The starting design was a nanobody (VHH) modelled against immunity protein 51 of a polymorphic toxin system from Stackebrandtia, which it met with all three CDR loops and a little of its framework. The target sequence shown may be one domain of that protein.

Target: MTDTSQNKGFTHVKMVTGGHGSSIILSAGGPADAHLAGVFAEFGLEGSGYDWQSAVAGRLALDGTGVPDGVAFDSEAGMFCAYGSDTSGLLRIGAVVEGRLADAESLRAALTEVREKDLWAD

Starting nanobody: QVQLVEYGGGSVQAGGYLRLSCVASGSPISTYNNGWYRQAPGKERELVASIRRSGRTNYADSVKGRFTISRDNAKNTVYLQMNSLKPEDTAVYYCAAVDVTTNYKTYWGQGTQVTVSS

Predicted starting complex, target first:
């Protein structure tokens, strides 16, 4: 099965579409998120893929949308991963990661919501 | 999906203790982040204590050293041991479970009243 990365207007986030659904992936701890390391550290976090998953959940909660029903997470220390059948929901998550969370204040707000609502990935 | 029912609320004198239980059904409690929240009249619901899937715990500053959250996966139950109770702990206490692996839905129990009199 061909694993084809697709750039849906993303610079750092990758979207992979296959016969069984799609995935949104970000490699954690690289050039794309180096400027945010301090924000993660404010919460005692290393900026892992798990931490990015927590941040996404917090941002979606603040935005009032929540995680789409057709989406699940498969993150690990080096990689944020969301996957599932809801392609439009996954594109929205990709946009959150690429745009909204690249801003330090937006990320801090998201992580504050995580702390208040117990949304930690790990 | 998961259903939560709180037990153990009641009235107690200041300095006393209570143990709340949150019994889950429909899904293993171990797959969720679990928490106890409370809401006093006219106030917003606030997180009191949480226990993650990993077992890591966290507490509100106002209850640190007095309250202990724990989980017994075999009984599918989350507990809140409340010691050295104060009148300001008076509230409805809610058990919550957050599905952090899928849709991040929060499931709530119906609440149990805790009243601490001077």
């Amino acid at each position: 099965m061909t694993d084809t990365s697709q750039n849906k207007g993303f610079t750092h986030v990758k979207m992979v579409t296959g016969g069984h659904g799609s995935s949104i992936i970000l490699s954690a701890g690289g050039p794309a998120d180096a400027h945010l390391a301090g924000v993660f550290a404010e919460f005692g976090l290393e900026g892992s893929g798990y931490d990015w998953q927590s941040a996404v959940a917090g941002r979606l909660a603040l935005d009032g949308t929540g995680v789409p029903d057709g989406v699940a997470f498969d993150s690990e220390a080096g990689m944020f991963c969301a996957y599932g059948s809801d392609t439009s929901g996954l594109l929205r998550i990709g946009a959150v990661v690429e745009g909204r969370l690249a801003d330090a204040e937006s990320l801090r707000a998201a992580l504050t919501e995580v702390r208040e609502k117990d949304l930690w990935a790990d | 999906q998961v259903q939560l029912v709180e037990y153990g609320g009641g009235s107690v004198q200041a300095g006393g203790y209570l143990r709340l239980s949150c019994v889950a059904s429909g899904s293993p409690i171990s797959t969720y982040n679990n928490g106890w929240y409370r809401q006093a009249p006219g106030k917003e619901r606030e997180l009191v204590a949480s226990i993650r899937r990993s077992g890591r715990t966290n507490y509100a500053d106002s209850v640190k050293g007095r309250f202990t959250i724990s989980r017994d996966n075999a009984k599918n139950t989350v507990y809140l041991q409340m010691n050295s109770l104060k009148p300001e702990d008076t509230a409805v206490y809610y058990c919550a479970a957050v599905d952090v692996t899928t849709n991040y839905k929060t499931y709530w129990g119906q609440g149990t009243q805790v009243t601490v009199s001077s």

All structures and outcomes here were computed, and none was confirmed by experiment. Residues are numbered sequentially along each chain, without an antibody numbering scheme.

Much of the binder lay against the target's C-terminal loop. Binder N33 in CDR1 hydrogen bonded to the backbone of target D118 and W120, and framework Y37 to that of target K117. In CDR2, S50 rested against target D118, R52 lay on target W120, and R53 hydrogen bonded to the backbone of target A121.

CDR3 covered a neighbouring patch. Its V100 backbone hydrogen bonded to Q53 in a target helix, and T101 paired backbone to backbone with F73 in a target strand. Binder Y104 hydrogen bonded to target Q53 and nestled among target A57, V67, F73 and L119. This design was the first baseline, and a mutant replaced the baseline only by ranking better.

R53Y in CDR2 was predicted to be tolerated, ranking about level with the baseline, which stayed in place. Tyrosine preserved the hydrogen bond to the backbone of target A121, suggesting that a long, neutral donor could stand in for arginine. Elsewhere, binder R52 gained a salt bridge with target D122, while binder S50 lost its packing against target D118 and binder V100 its bond to target Q53.

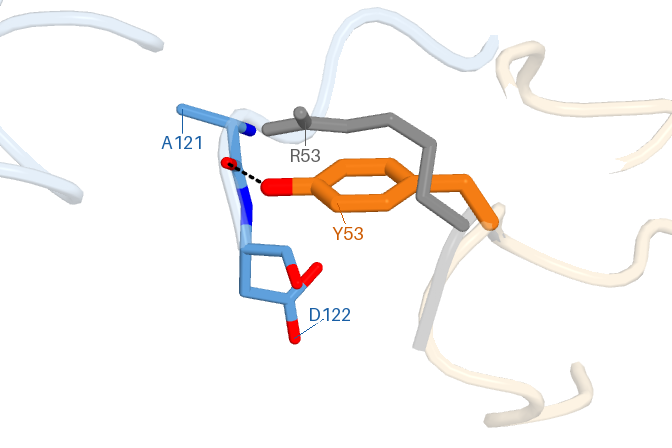
R53Y beside target A121 and D122, with the old side chain gray, the new one orange and target residues blue. Only one of the repeated predictions is pictured each time, with dashes for its possible hydrogen bonds; the text follows the consensus of the predictions, so the two can differ.

R52W, one position earlier in CDR2, ranked worse. Arginine had lain against target W120, whereas the tryptophan mutant could not be placed reliably on the target. A flat, positive guanidinium group suits an aromatic ring with acidic neighbours, and a bulky neutral indole may have been a poor substitute.

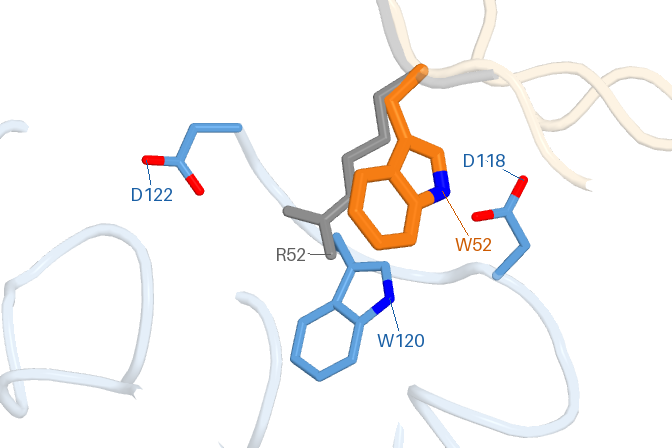
R52W laid onto the earlier design's pose, with target D118, W120 and D122.

N33S in CDR1 ranked better and became the baseline. The asparagine's hydrogen bonds to the backbone of target D118 and W120 disappeared, and serine only grazed D118. The gains lay elsewhere: binder R52 formed a salt bridge with target D122, binder S54 paired its backbone with that of D122, and binder V100 settled against target A121. The smaller side chain may have let the other loops sit more favorably, outweighing the bonds it gave up.

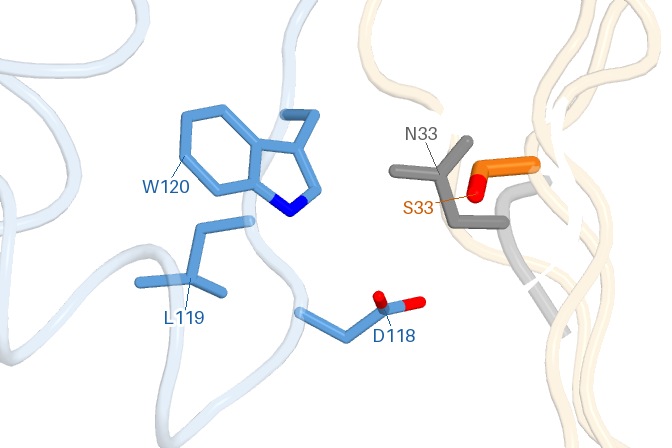
N33S with target D118, L119 and W120.

On this new background, R53E was predicted to be severely damaging. Binder R53 had hydrogen bonded to the backbone of target A121 and made a main-chain bond with target D122, but no dependable arrangement emerged with glutamate. A carboxylate cannot donate a hydrogen bond to a backbone carbonyl, and it was probably also repelled by the target's acidic end.

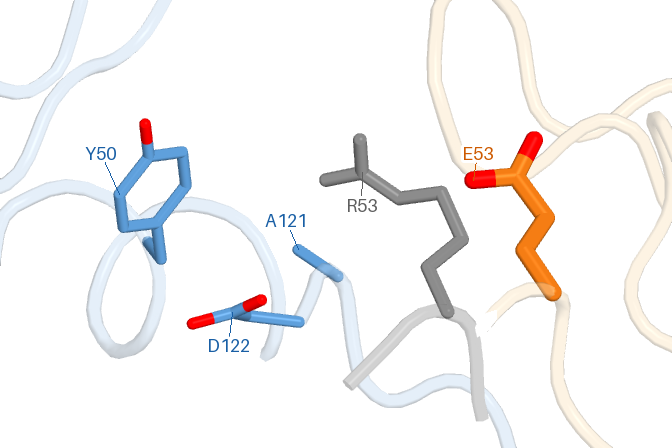
R53E near target Y50, A121 and D122.

The CDR3 mutant Y104V ranked worse than the baseline. Tyrosine had packed against target A57, F73 and L119 and hydrogen bonded to the L119 backbone. Valine still met A57 and L119 but lost both F73 and the hydrogen bond, and a new contact between binder V100 and target L119 did not compensate. A short hydrophobic side chain apparently did only part of the tyrosine's job.

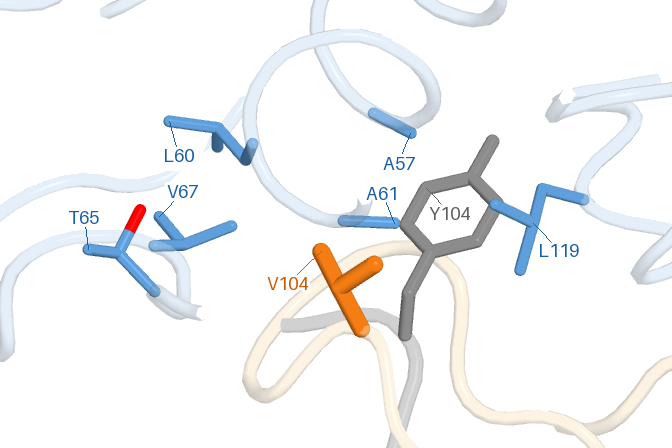
Y104V, with the old binder laid onto the new pose, among target A57, L60, A61, T65, V67 and L119.

S33F ranked far worse. The binder's serine had made only a glancing contact with target D118, and with phenylalanine the position of the binder became uncertain. Since serine had also outranked asparagine, a reasonable inference was that this CDR1 site offered little room beside the target loop.

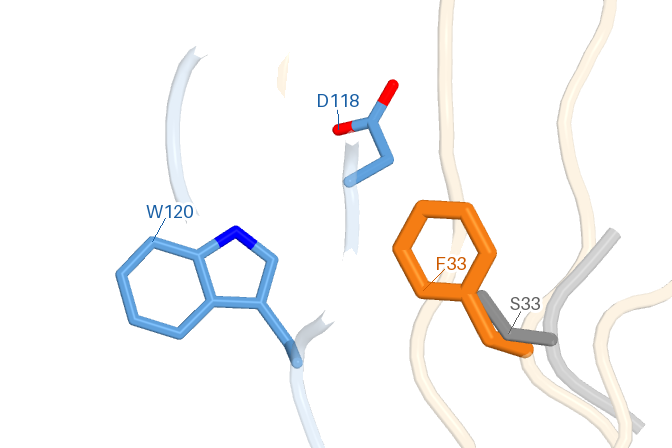
S33F beside target D118 and W120.

Shortening a CDR2 side chain with R53S was predicted to be damaging. Where arginine had bonded to the backbone of target A121 and D122, serine merely brushed both. Its neighbours suffered too, as binder R52 lost its salt bridge and binder S54 its backbone bond, both with target D122. The long side chain seemed to help hold this whole stretch of CDR2 against the target.

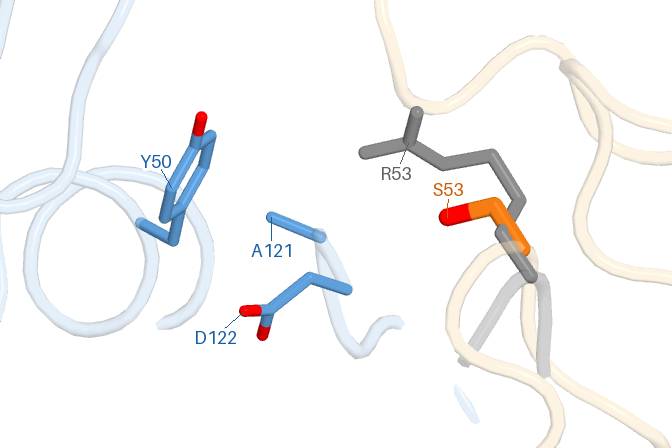
R53S with target Y50, A121 and D122.

R52W, now made in the presence of N33S, ranked far worse. Like arginine, tryptophan packed against target W120 and D122, and it added a hydrogen bond to target D118. However, the salt bridge with D122 was gone, as was the backbone bond from binder S54 to that residue. Similar packing and an extra hydrogen bond appeared to be no substitute for the charge and shape of arginine.

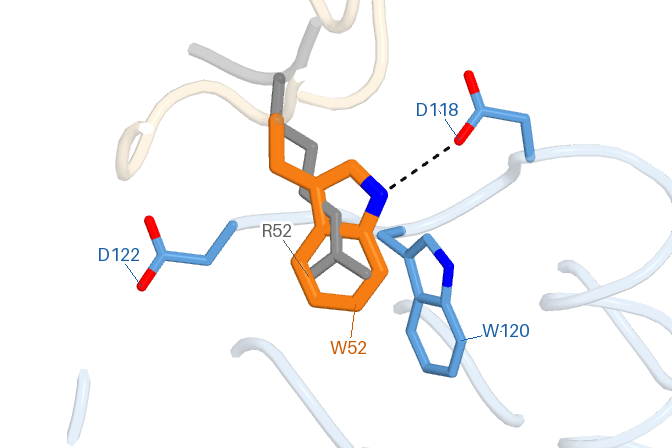
R52W among target D118, W120 and D122.

In CDR3, T101I ranked worse. Threonine made only light contact with target F73 in this baseline, and isoleucine skimmed target Q53 and F73. Such faint contacts did not explain the result, although a wholly nonpolar side chain may have been a poor neighbour for the glutamine's amide.

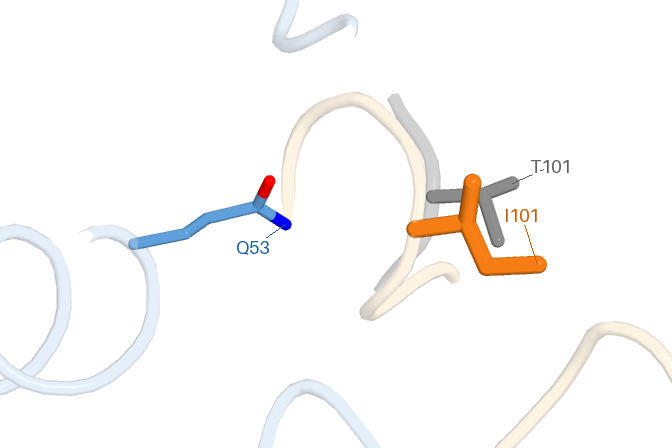
T101I next to target Q53.

Y104S was predicted to be highly damaging. The binder's tyrosine had covered target A57, F73 and L119 and bonded to the L119 backbone, while the serine mutant yielded no trustworthy placement. Serine kept a hydroxyl but had neither the ring nor its reach. The order of tyrosine, then valine, then serine suggested that nonpolar bulk mattered on this patch.

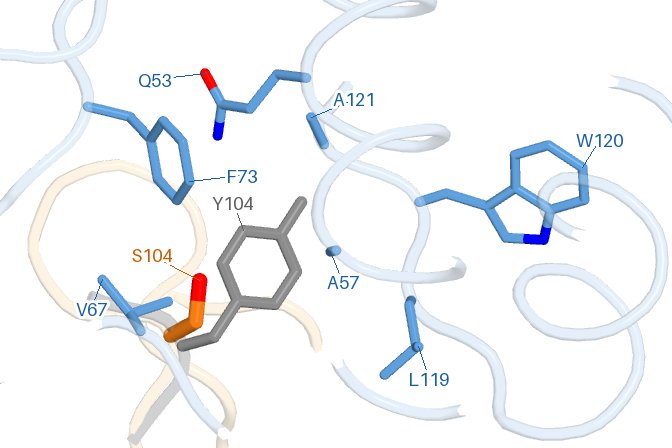
Y104S laid onto the earlier design's pose, with target Q53, A57, V67, F73, L119, W120 and A121.

With R52S, the design ranked far worse. Serine still touched target W120, but a hydrogen bond to target D122 replaced the arginine's packing and salt bridge there. Binder R56 formed its own salt bridge with D122 without rescuing the mutant. A positive charge nearby was apparently not equivalent to an arginine spanning both target residues.

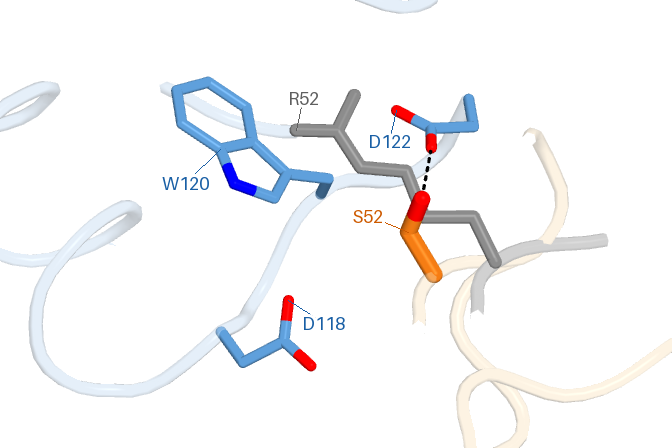
R52S with target D118, W120 and D122.

R52F also ranked far worse than the baseline. Phenylalanine lay against target D118, having given up the arginine's contacts with target W120 and D122. Binder S54 lost its backbone bond to D122, and binder V100 came away from target A121. Losses reaching into CDR3 suggested that this CDR2 mutation had shifted how the binder sat.

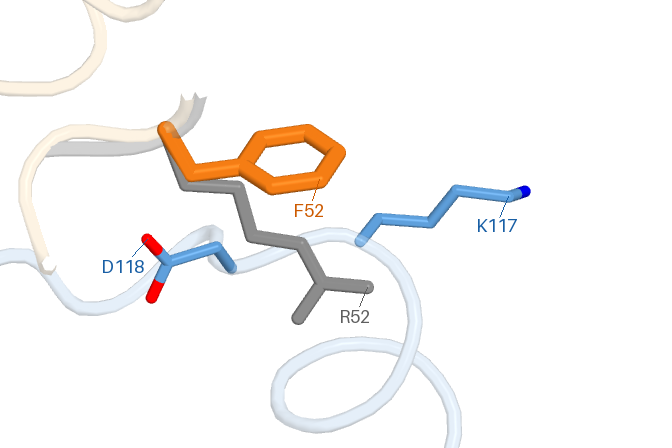
R52F, with the old binder laid onto the new pose, beside target K117 and D118.

T101D was predicted to be advantageous, making N33S/T101D the baseline. In place of the threonine's faint contact with target F73, aspartate made a backbone-to-backbone hydrogen bond with F73 and also bonded to target Q53. A carboxylate is a good acceptor for a glutamine amide, which may have steadied CDR3 against the target strand. The gain came even though binder R52 lost its salt bridge and binder S54 its backbone bond with target D122, so neither interaction seemed indispensable.

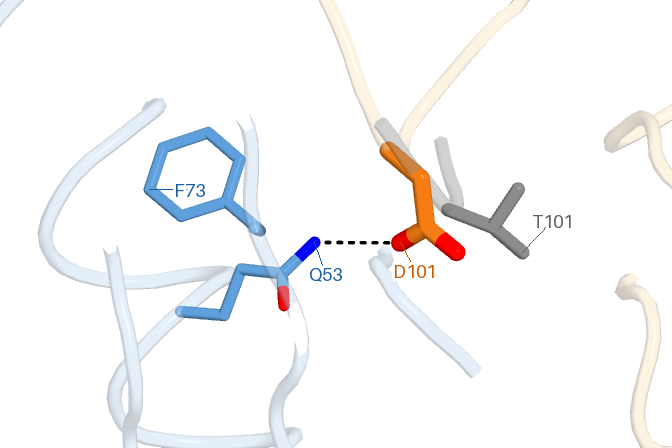
T101D with target Q53 and F73.

Against this baseline, D101Y ranked far worse. Tyrosine retained the backbone pairing with target F73 but lost the hydrogen bond to target Q53. Together with the isoleucine result, this pointed to a preference for a compact polar side chain able to engage that glutamine, with backbone pairing alone being insufficient.

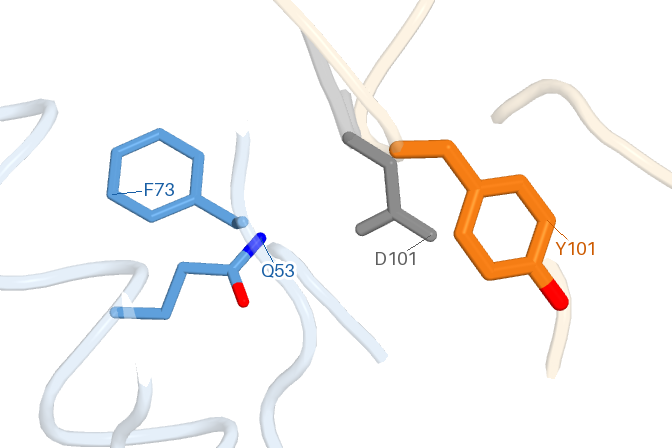
D101Y beside target Q53 and F73.

The prediction for R53T was that it would be strongly damaging. Threonine lost the arginine's hydrogen bond to the backbone of target A121 and scarcely reached A121 or D122. Binder S54 parted from target D122 and binder D101 lost its bond to target Q53, although binder Y104 picked up target V67. Threonine carries a hydroxyl, as the tolerated tyrosine did, but probably held it too close to the main chain.

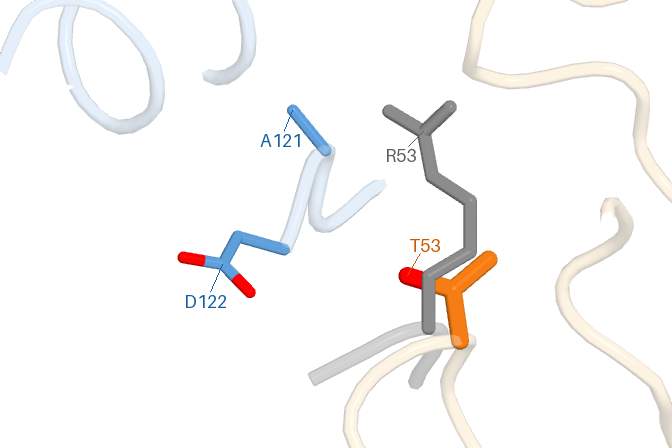
R53T near target A121 and D122.

S50K in CDR2 ranked worse. Lysine exchanged the serine's hydrogen bond to target D118 for packing and a salt bridge with the same residue. Binder R52 regained its salt bridge with target D122, and binder R53 added packing and a backbone bond there, while framework L47 lost contact with target D118. These mostly favorable-looking changes did not account for the outcome. Crowding, or the cost of stripping water from lysine, may have outweighed them.

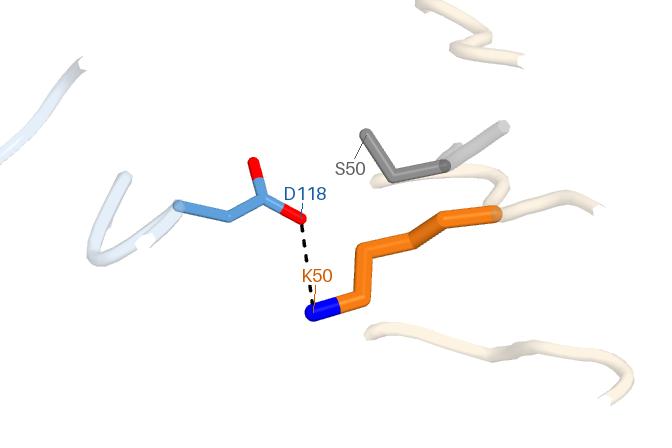
S50K next to target D118.

R53S, repeated on the N33S/T101D baseline, ranked far worse. The arginine's bond to the backbone of target A121 vanished, and serine found no consistent partner. As with threonine, binder S54 left target D122 and binder D101 lost its bond to target Q53. The penalty was larger than on the earlier background, perhaps because the benefit of D101 depended on CDR2 staying anchored.

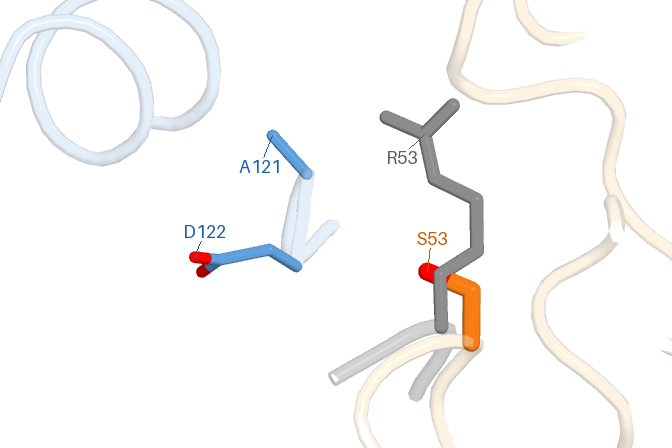
R53S beside target A121 and D122.

The best design overall was N33S/T101D. It ranked far better than the starting nanobody, and its interface was predicted with moderate confidence.

Final nanobody: QVQLVEYGGGSVQAGGYLRLSCVASGSPISTYSNGWYRQAPGKERELVASIRRSGRTNYADSVKGRFTISRDNAKNTVYLQMNSLKPEDTAVYYCAAVDVDTNYKTYWGQGTQVTVSS

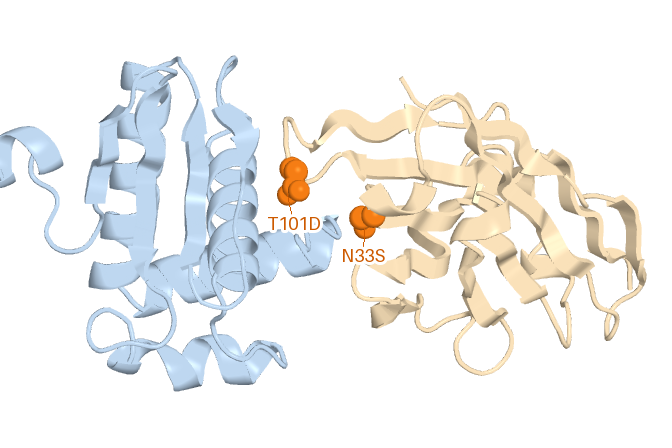
The whole final complex, with the target pale blue, the binder pale orange and the side chains changed by N33S/T101D as orange spheres.

Taken together, the predictions favored a binder that held the target's C-terminal loop with CDR2. Binder position 52 did best with arginine, which in the final design lay across target W120 and D122 and bonded to the D122 backbone. Binder position 53 appeared to need a long hydrogen bond donor reaching the backbone of target A121: arginine, or tyrosine on the starting background. Serine was preferred at binder positions 33 and 50, near target D118. Binder L47 and S54 added packing against target D118 and D122, respectively, but were never varied.

In CDR3, the predictions favored aspartate at 101, engaging target Q53 and F73, and tyrosine at 104, covering target A57 and L119 and bonding to the L119 backbone. Binder V100, also never varied, linked target Q53 and A121. The binder changes to avoid were bulk at 33, lysine at 50, aromatics or serine at 52, short or acidic side chains at 53, isoleucine or tyrosine at 101, and smaller side chains at 104. An added salt bridge or hydrogen bond was no guarantee of a better rank, so each mutation had to be judged across the whole modelled interface.